Substitutions in a minibinder against the growth inhibitor PemK

The starting design is a helical minibinder of 92 residues that lies against the growth inhibitor PemK, from the Bacteroidota/Chlorobiota group, mainly through its second and third helices. All structures here are predictions, and every binding outcome is computed from them rather than measured.

Target sequence: MKYKIVLVPFPFDDFSETKVRPAVCLTKKIGKYNHIVIAFITSQTPPDKTPTDIVLEKSDETGLKINSMLRLHRLTTIPFDLIKRQLGQVPAHKKVEIQNKLFRLFGLK

Starting binder sequence: SESFAEKLAKIAKEASDPEDLLDEALKFFLEFEEELKEDPNAKFALGFFLLFAILGYEPVKKYVKEQGNEKLQKAVEEAEEIWNEYMKEMEQ

Modelled complex:
């Protein structure tokens, strides 16, 4: 699952499951309950853009229908079974950018 | 209010498996970012723990080695020792 782009319900406690948001999986399945760390993607220009935001382009590889923004500070853990659909994956050059910005997010730079 | 050392010790004591520890550590780091700036030892310990959990041990070591910063290399080694001891305790 690492670096896959997926659709997840949001908010997570909404049993209607009619609202979904794209997200990047940042880890493989972890632990006996198969949790994954994700970061949310938005198609809207955020009013409070951050240094750790990453552009993800519309493409067949990403499966995104519009150029979007990966918001690395919007991290959470979810169970794997919550994932509704896989859209695509993060391009190789963006994986390096994600890694570098995670080092920045956690205060090592 | 509670000190950072007390908050970190609480997270370590209350975690029952890797999923709980990761979730609580992530929430703590994101919620207390400003307080962490004032306590570099806690910041490095928690930051490297989260980086190990998300990126894996080898990519983090490679990144720190490439930076050429002796203080960061020492910090990664210390965090590795803490991580290994934690994992041993979880196996008992």
């Amino acid at each position: 699952m690492k670096y896959k782009i997926v659709l997840v319900p949001f908010p997570f406690d909404d049993f209607s499951e009619t609202k979904v948001r794209p997200a990047v999986c940042l880890t493989k399945k972890i632990g006996k309950y198969n949790h994954i760390v994700i970061a949310f993607i938005t198609s809207q220009t955020p009013p409070d853009k951050t240094p750790t935001d990453i552009v993800l382009e519309k493409s067949d590889e990403t499966g995104l229908k519009i150029n979007s923004m990966l918001r690395l500070h919007r991290l959470t853990t979810i169970p794997f079974d919550l994932i509704k659909r896989q859209l695509g994956q993060v391009p190789a050059h963006k994986k390096v950018e994600i890694q570098n910005k995670l080092f920045r997010l956690f205060g090592l730079k | 209010s509670e000190s950072f050392a007390e908050k970190l010790a609480k997270i370590a004591k209350e975690a029952s498996d890797p999923e709980d520890l990761l979730d609580e550590a992530l929430k703590f780091f994101l919620e207390f970012e400003e307080e962490l700036k004032e306590d570099p030892n806690a910041k490095f310990a928690l930051g490297f723990f989260l980086l190990f959990a998300i990126l894996g041990y080898e990519p983090v070591k490679k990144y720190v080695k490439e930076q050429g910063n002796e203080k960061l290399q020492k910090a990664v080694e210390e965090a590795e020792e803490i991580w290994n001891e934690y994992m041993k305790e979880m196996e008992q």

On binder helix 2, E19 rests on the target's I30, G31, Y33 and H35 and hydrogen bonds to the backbone of Y33 and N34. Binder L22 meets target V37, binder D23 hydrogen bonds to target T77, and binder L26 lies against target L75, T76 and F106. Binder helices 3 and 4 cover the hydrophobic end of the target chain, including L102, F103, F106 and L108. Each variant is built on and compared with the baseline, the best design so far.

With L to E at position 50 and A to I at position 53, the binder is a much weaker predicted hit than the baseline. Binder L50 sits against target F106, and A53 only grazes target T27 and I30. The variant has no reliable bound model. A charge beside an aromatic ring and extra bulk in a narrow gap are both plausible causes.

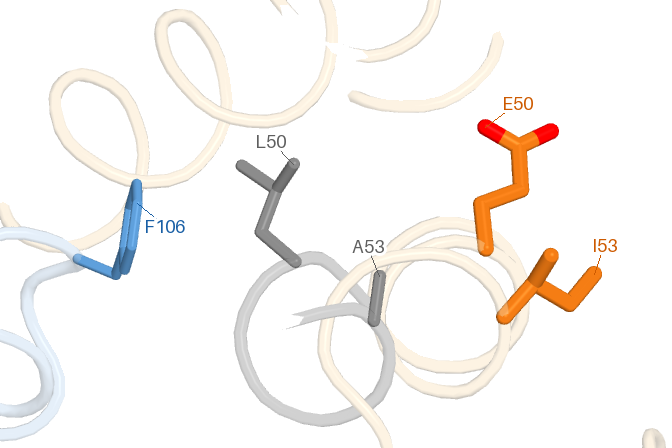
L to E at 50 and A to I at 53, overlaid on the baseline pose near target F106, with old side chains gray, new ones orange and target residues blue. In every panel, a dashed line is a polar contact in that particular model; the discussion ignores those that don't recur across predictions.

Substituting L to P at position 26 and F to Y at position 48 makes predicted binding far weaker. Binder L26 covers target L75, T76 and F106, and F48 meets target L108, but the variant cannot be placed with confidence. Proline may distort helix 2, while tyrosine adds a hydroxyl to a nonpolar contact.

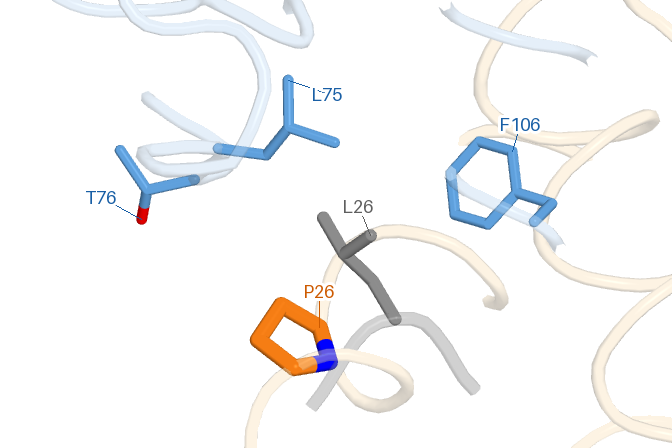
L to P at 26, overlaid on the baseline pose beside target L75, T76 and F106.

For the binder carrying E to Y at position 19, K to T at 43, I to H at 54 and L to E at 55, modelled association is strongly disfavored. The original residues respectively engage the target's I30 to H35 stretch, G107, T27 with F106, and Q99 with L102 and F103. No dependable pose emerges. Polar groups replacing two hydrophobic contacts may contribute, though no single substitution can be blamed.

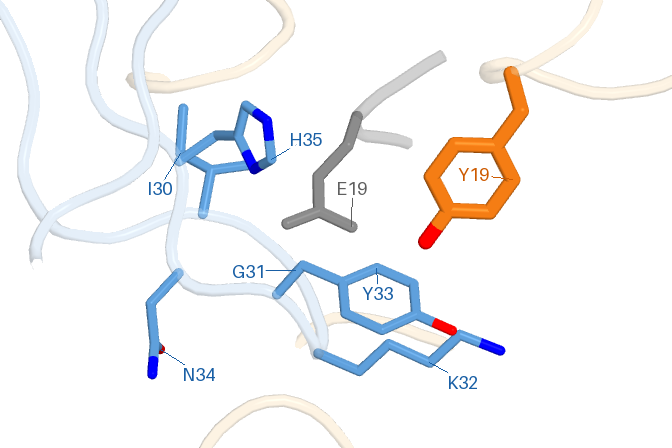
E to Y at 19, overlaid on the baseline pose beside target I30 through H35.

L to P at position 50, compared with the baseline, produces much looser predicted binding. The leucine lies against target F106, whereas the proline variant has no credible placement. Proline lacks the backbone NH that a helix needs, so the likely cost is a disturbed helix 3 as well as a lost nonpolar contact.

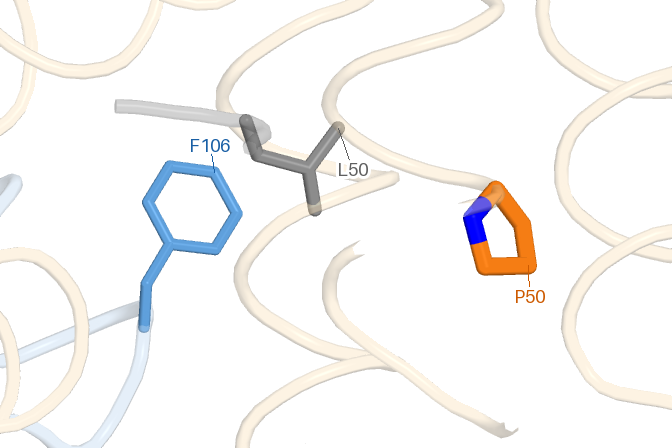
L to P at 50, overlaid on the baseline pose near target F106.

As a result of G to Y at position 47, F to W at 48, L to W at 55 and Y to N at 63, predicted affinity falls sharply. Binder G47 just reaches target F106, F48 meets target L108, and L55 and Y63 both touch target F103. The variant's position is unresolved. Three larger aromatic side chains may overfill this face, while asparagine removes a ring from beside F103.

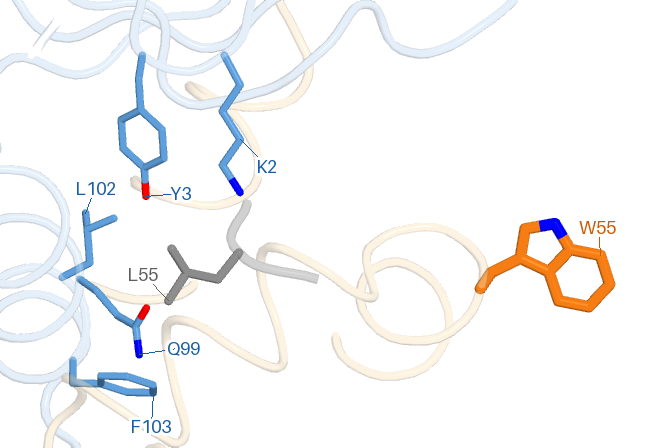
L to W at 55, overlaid on the baseline pose near target Q99, L102 and F103.

The binder with P to E at position 18 and K to R at position 43 is a stronger predicted hit and becomes the baseline. Binder P18 has no consistent target contact, but E18 rests on target I30. R43 touches target G107 more lightly than the lysine does. Binder L22 also gains target T77, while I54 loses a backbone hydrogen bond to target K2. Glutamate may suit the lysine-rich target segment around I30, but the two substitutions share the credit.

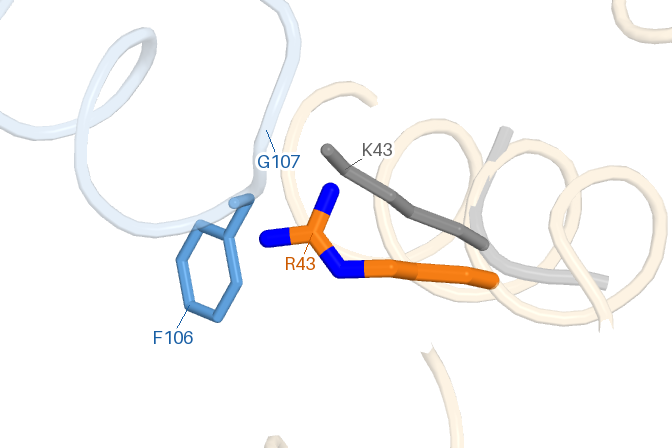
K to R at 43, with target F106 and G107.

L to V at position 26 makes computed binding much weaker. The leucine spans target L75, T76 and F106, and with valine no trustworthy complex forms. Hydrophobicity alone is therefore insufficient here. Valine is shorter and less favorable in helices, so it probably fills the space poorly.

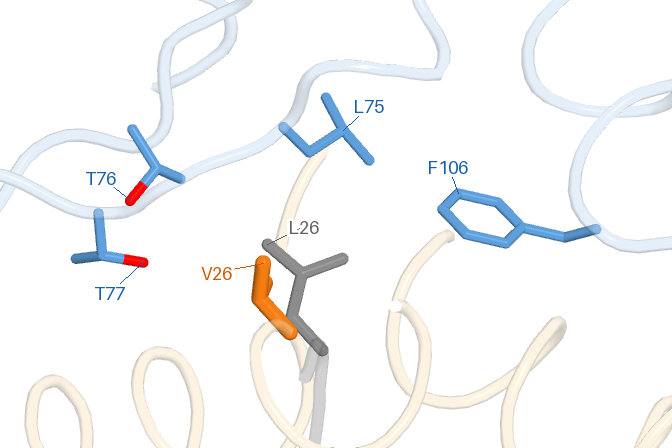
L to V at 26, with target L75, T76, T77 and F106.

With E to A at position 19 and D to E at position 23, predicted association is on par with the baseline, which is retained. Binder A19 still touches target I30 and H35 but loses the glutamate's hydrogen bonds to the backbone of target K32, Y33 and N34. E23 keeps the hydrogen bond to target T77. Binder D17 trades contact with target Y33 for a hydrogen bond to the K32 backbone, which may compensate. The E19 network appears dispensable in this setting.

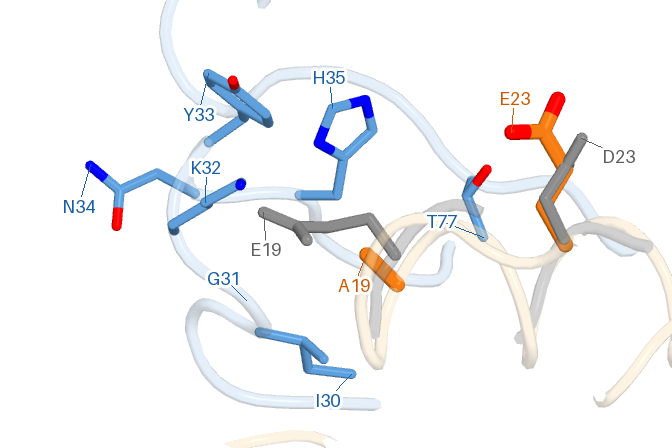
E to A at 19 and D to E at 23, with target I30 through H35 and T77.

Combining D to E at position 23, A to N at 25, F to Y at 44 and L to I at 50 produces tighter predicted binding, and all four are carried forward. Binder E23 only brushes target T77, without the earlier hydrogen bond, and position 25 makes no consistent contact in either form. Y44 lightly touches target G107 and L108, where phenylalanine rests on L108, and I50 keeps target F106. Binder Y63 gains target L108, while I54 loses target V37 and F106. These contacts do not clearly explain the gain.

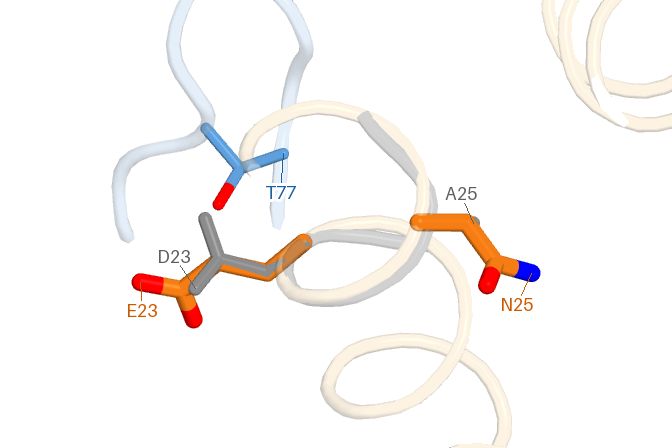
D to E at 23 and A to N at 25, with target T77.

As a result of E to K at position 18, expected affinity drops steeply. Binder E18 lies on target I30, but K18 makes no lasting contact, and binder D17 loses target Y33. The target carries lysines at 28, 29 and 32, so charge repulsion is a reasonable inference, consistent with both neutral proline and acidic glutamate being accommodated here.

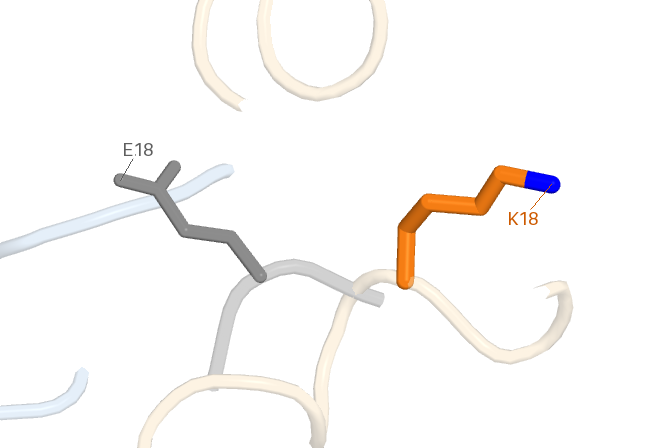
E to K at 18, with the earlier binder overlaid on the variant's pose and no target residue near enough to draw.

The binder with E to D at position 19, E to A at 23, L to W at 30 and R to I at 43 is a far weaker predicted hit. Binder E19 hydrogen bonds to the target's loop, while the other three only skim target T77, H73 with L75, and L105 with G107, respectively. The variant lacks a reliable pose. Since alanine is tolerated at 19 in one combination, lost hydrogen bonds may not be the whole cause, and the bulky tryptophan is another candidate.

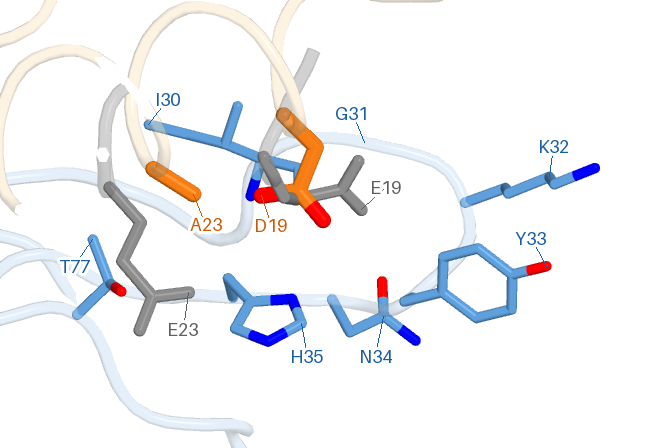
E to D at 19 and E to A at 23, with target I30 through H35 and T77.

Substituting L to F at position 26 and P to I at position 59 makes modelled binding much weaker. Binder L26 sits against target L75, T76 and F106, while P59 scarcely reaches target F103. No convincing placement is found. The rigid ring may fit the leucine's space badly, although losing proline could also alter helix 4.

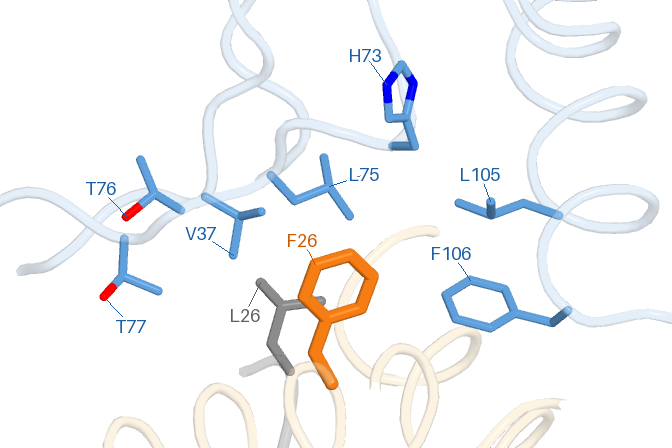
L to F at 26, with target V37, L75, T76 and F106 among the surrounding residues.

For the binder carrying D to I at position 17, predicted association is heavily disfavored. Binder D17 lies in the loop before helix 2 and rests on target Y33, and the variant gives no dependable complex. One contact hardly explains so large a loss. Aspartate often caps the start of a helix, and its charge may suit the target's nearby lysines, whereas isoleucine offers neither property.

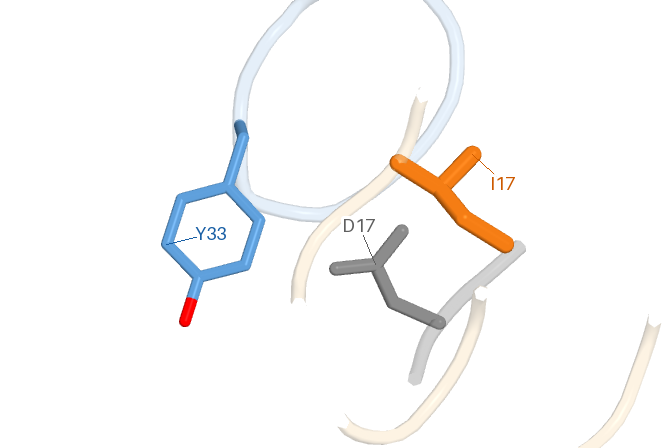
D to I at 17, overlaid on the baseline pose beside target Y33.

L to A at position 30, compared with the baseline, produces tighter computed binding and is kept. Binder L30 only grazes target H73 and L75, and alanine has no consistent target contact. Binder R43 now hydrogen bonds to the backbone of target L105 and lies against F106. Binder L26 gains target V37 and loses F106, and binder L51 loses target L108. Trimming a marginal side chain apparently lets the helices settle into a better fit.

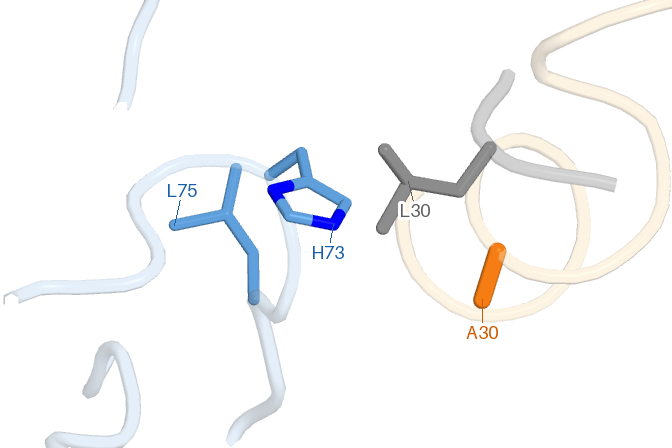
L to A at 30, with target H73 and L75.

As a result of D to N at position 39 and L to M at position 72, predicted affinity decreases greatly. Binder D39 is a loop residue without a consistent target contact, while L72, on helix 5, meets target L108. The variant cannot be positioned reliably. Both substitutions are chemically mild, and the contacts do not reveal which matters.

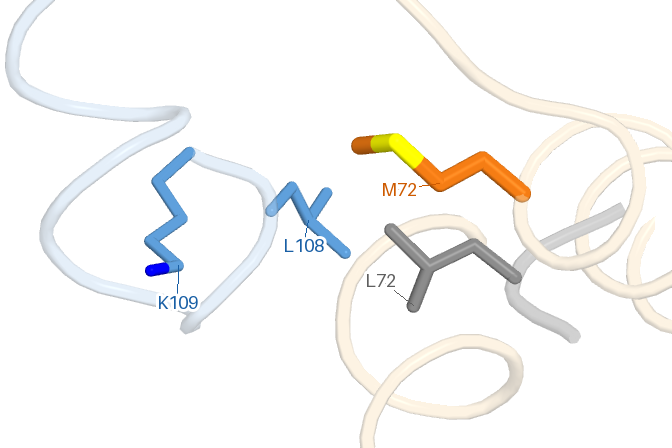
L to M at 72, with target L108 and K109.

With E to H at position 19 and F to Y at position 48, the binder is a much weaker predicted hit. Binder H19 keeps target I30 and H35 and hydrogen bonds to T77, but gives up the glutamate's bonds to target K32 through H35. Y48 barely reaches target L108, on which phenylalanine rests. The binder shifts, its L22 losing target T77 and its L26 losing target V37 and T76. The loss may reflect this displacement, which either substitution could drive.

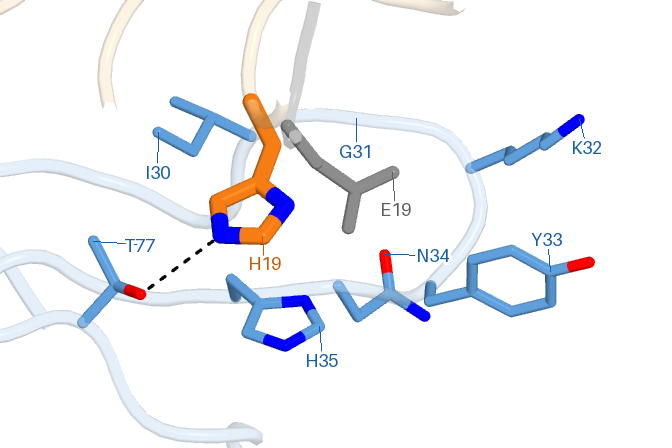
E to H at 19, with target I30 through H35 and T77.

Substituting Y to E at position 44, F to M at 48, L to V at 51 and I to S at 54 makes predicted binding far weaker. Binder Y44 and F48 meet target L108, L51 covers target L102, F103 and F106, and I54 lies on target L26, T27 and V37. No reliable pose remains. Smaller or more polar side chains along helix 3 probably remove too much of its hydrophobic face.

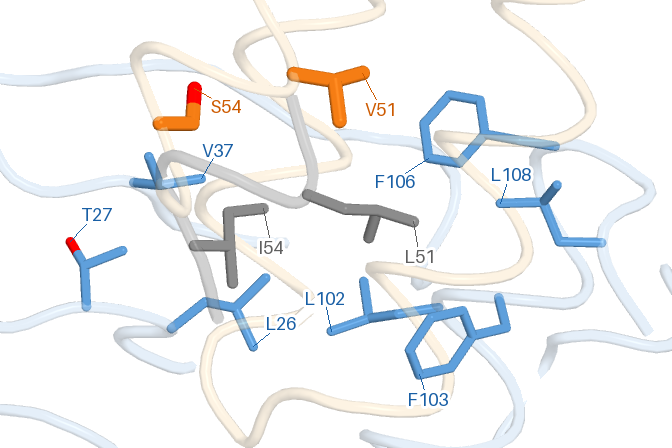
I to S at 54 and L to V at 51, overlaid on the baseline pose near target L26, T27, V37, L102, F103 and F106.

For the binder carrying E to V at position 2 and L to R at position 26, modelled association is strongly disfavored. Binder E2 has no consistent target contact, whereas L26 lies against target V37, L75 and T76. The variant has no credible bound model. Arginine is the likelier cause, since it brings a long, charged side chain onto a largely nonpolar patch.

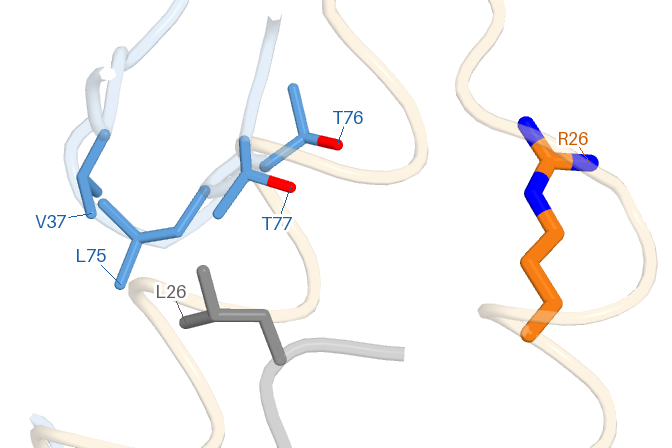
L to R at 26, overlaid on the baseline pose beside target V37, L75, T76 and T77.

L to M at position 72, on its own, produces much looser predicted binding than the baseline. Methionine touches target L108 just as leucine does. However, binder R43 loses target F106 and its hydrogen bond to the L105 backbone, and binder L26 loses target T76, despite small gains at target L102, G107 and L108. The more flexible side chain may change how the binder's helices seat. This substitution could also account for the loss seen when it is paired with D to N at 39.

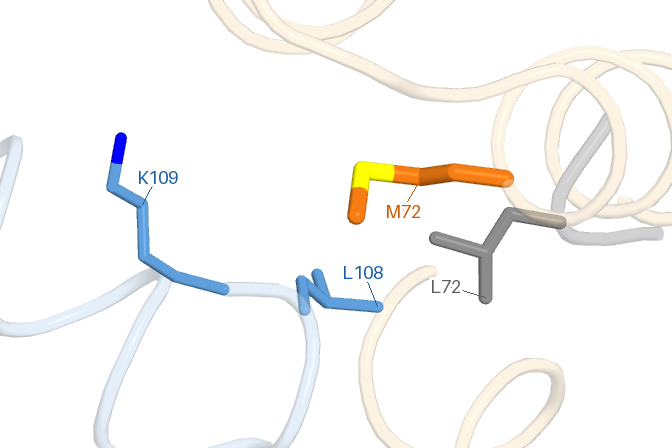
L to M at 72, beside target L108 and K109.

The best design overall is the baseline reached with L to A at position 30. It also carries P to E at 18, D to E at 23, A to N at 25, K to R at 43, F to Y at 44 and L to I at 50. Its predicted binding is far stronger than that of the starting design, and its interface is modelled with confidence.

Final binder sequence: SESFAEKLAKIAKEASDEEDLLEENLKFFAEFEEELKEDPNARYALGFFILFAILGYEPVKKYVKEQGNEKLQKAVEEAEEIWNEYMKEMEQ

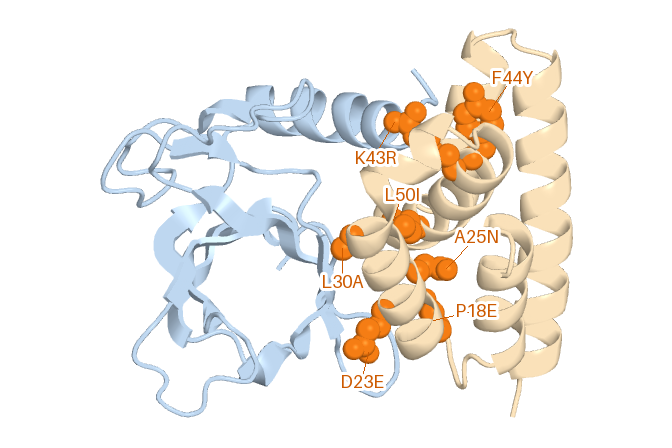
The final complex, with the target pale blue, the binder pale orange and side chains that differ from the start shown as orange spheres.

Against PemK, the predictions favor a closely fitted hydrophobic face. Binder L22, L26 and I54 cover the patch around target V37, with leucine preferred at 26. Binder F29, I50 and L51 meet target F106, while L51, L55, V60 and Y63 surround target F103. Binder Y44, F48, Y63 and L72 enclose target L108, with leucine favored over methionine at 72. Support for many of these positions comes from contacts or combined substitutions only.

At the edges, the predictions favor acidic residues at binder positions 17 and 18, near the target's lysine-rich loop. Glutamate at 19 hydrogen bonds to that loop, although it appears replaceable. A small residue suits position 30, and arginine at 43 can reach the backbone of target L105. The features to avoid are proline in the middle of the contacting helices, lysine at 18, isoleucine at 17 and, probably, charge or added bulk within the hydrophobic face.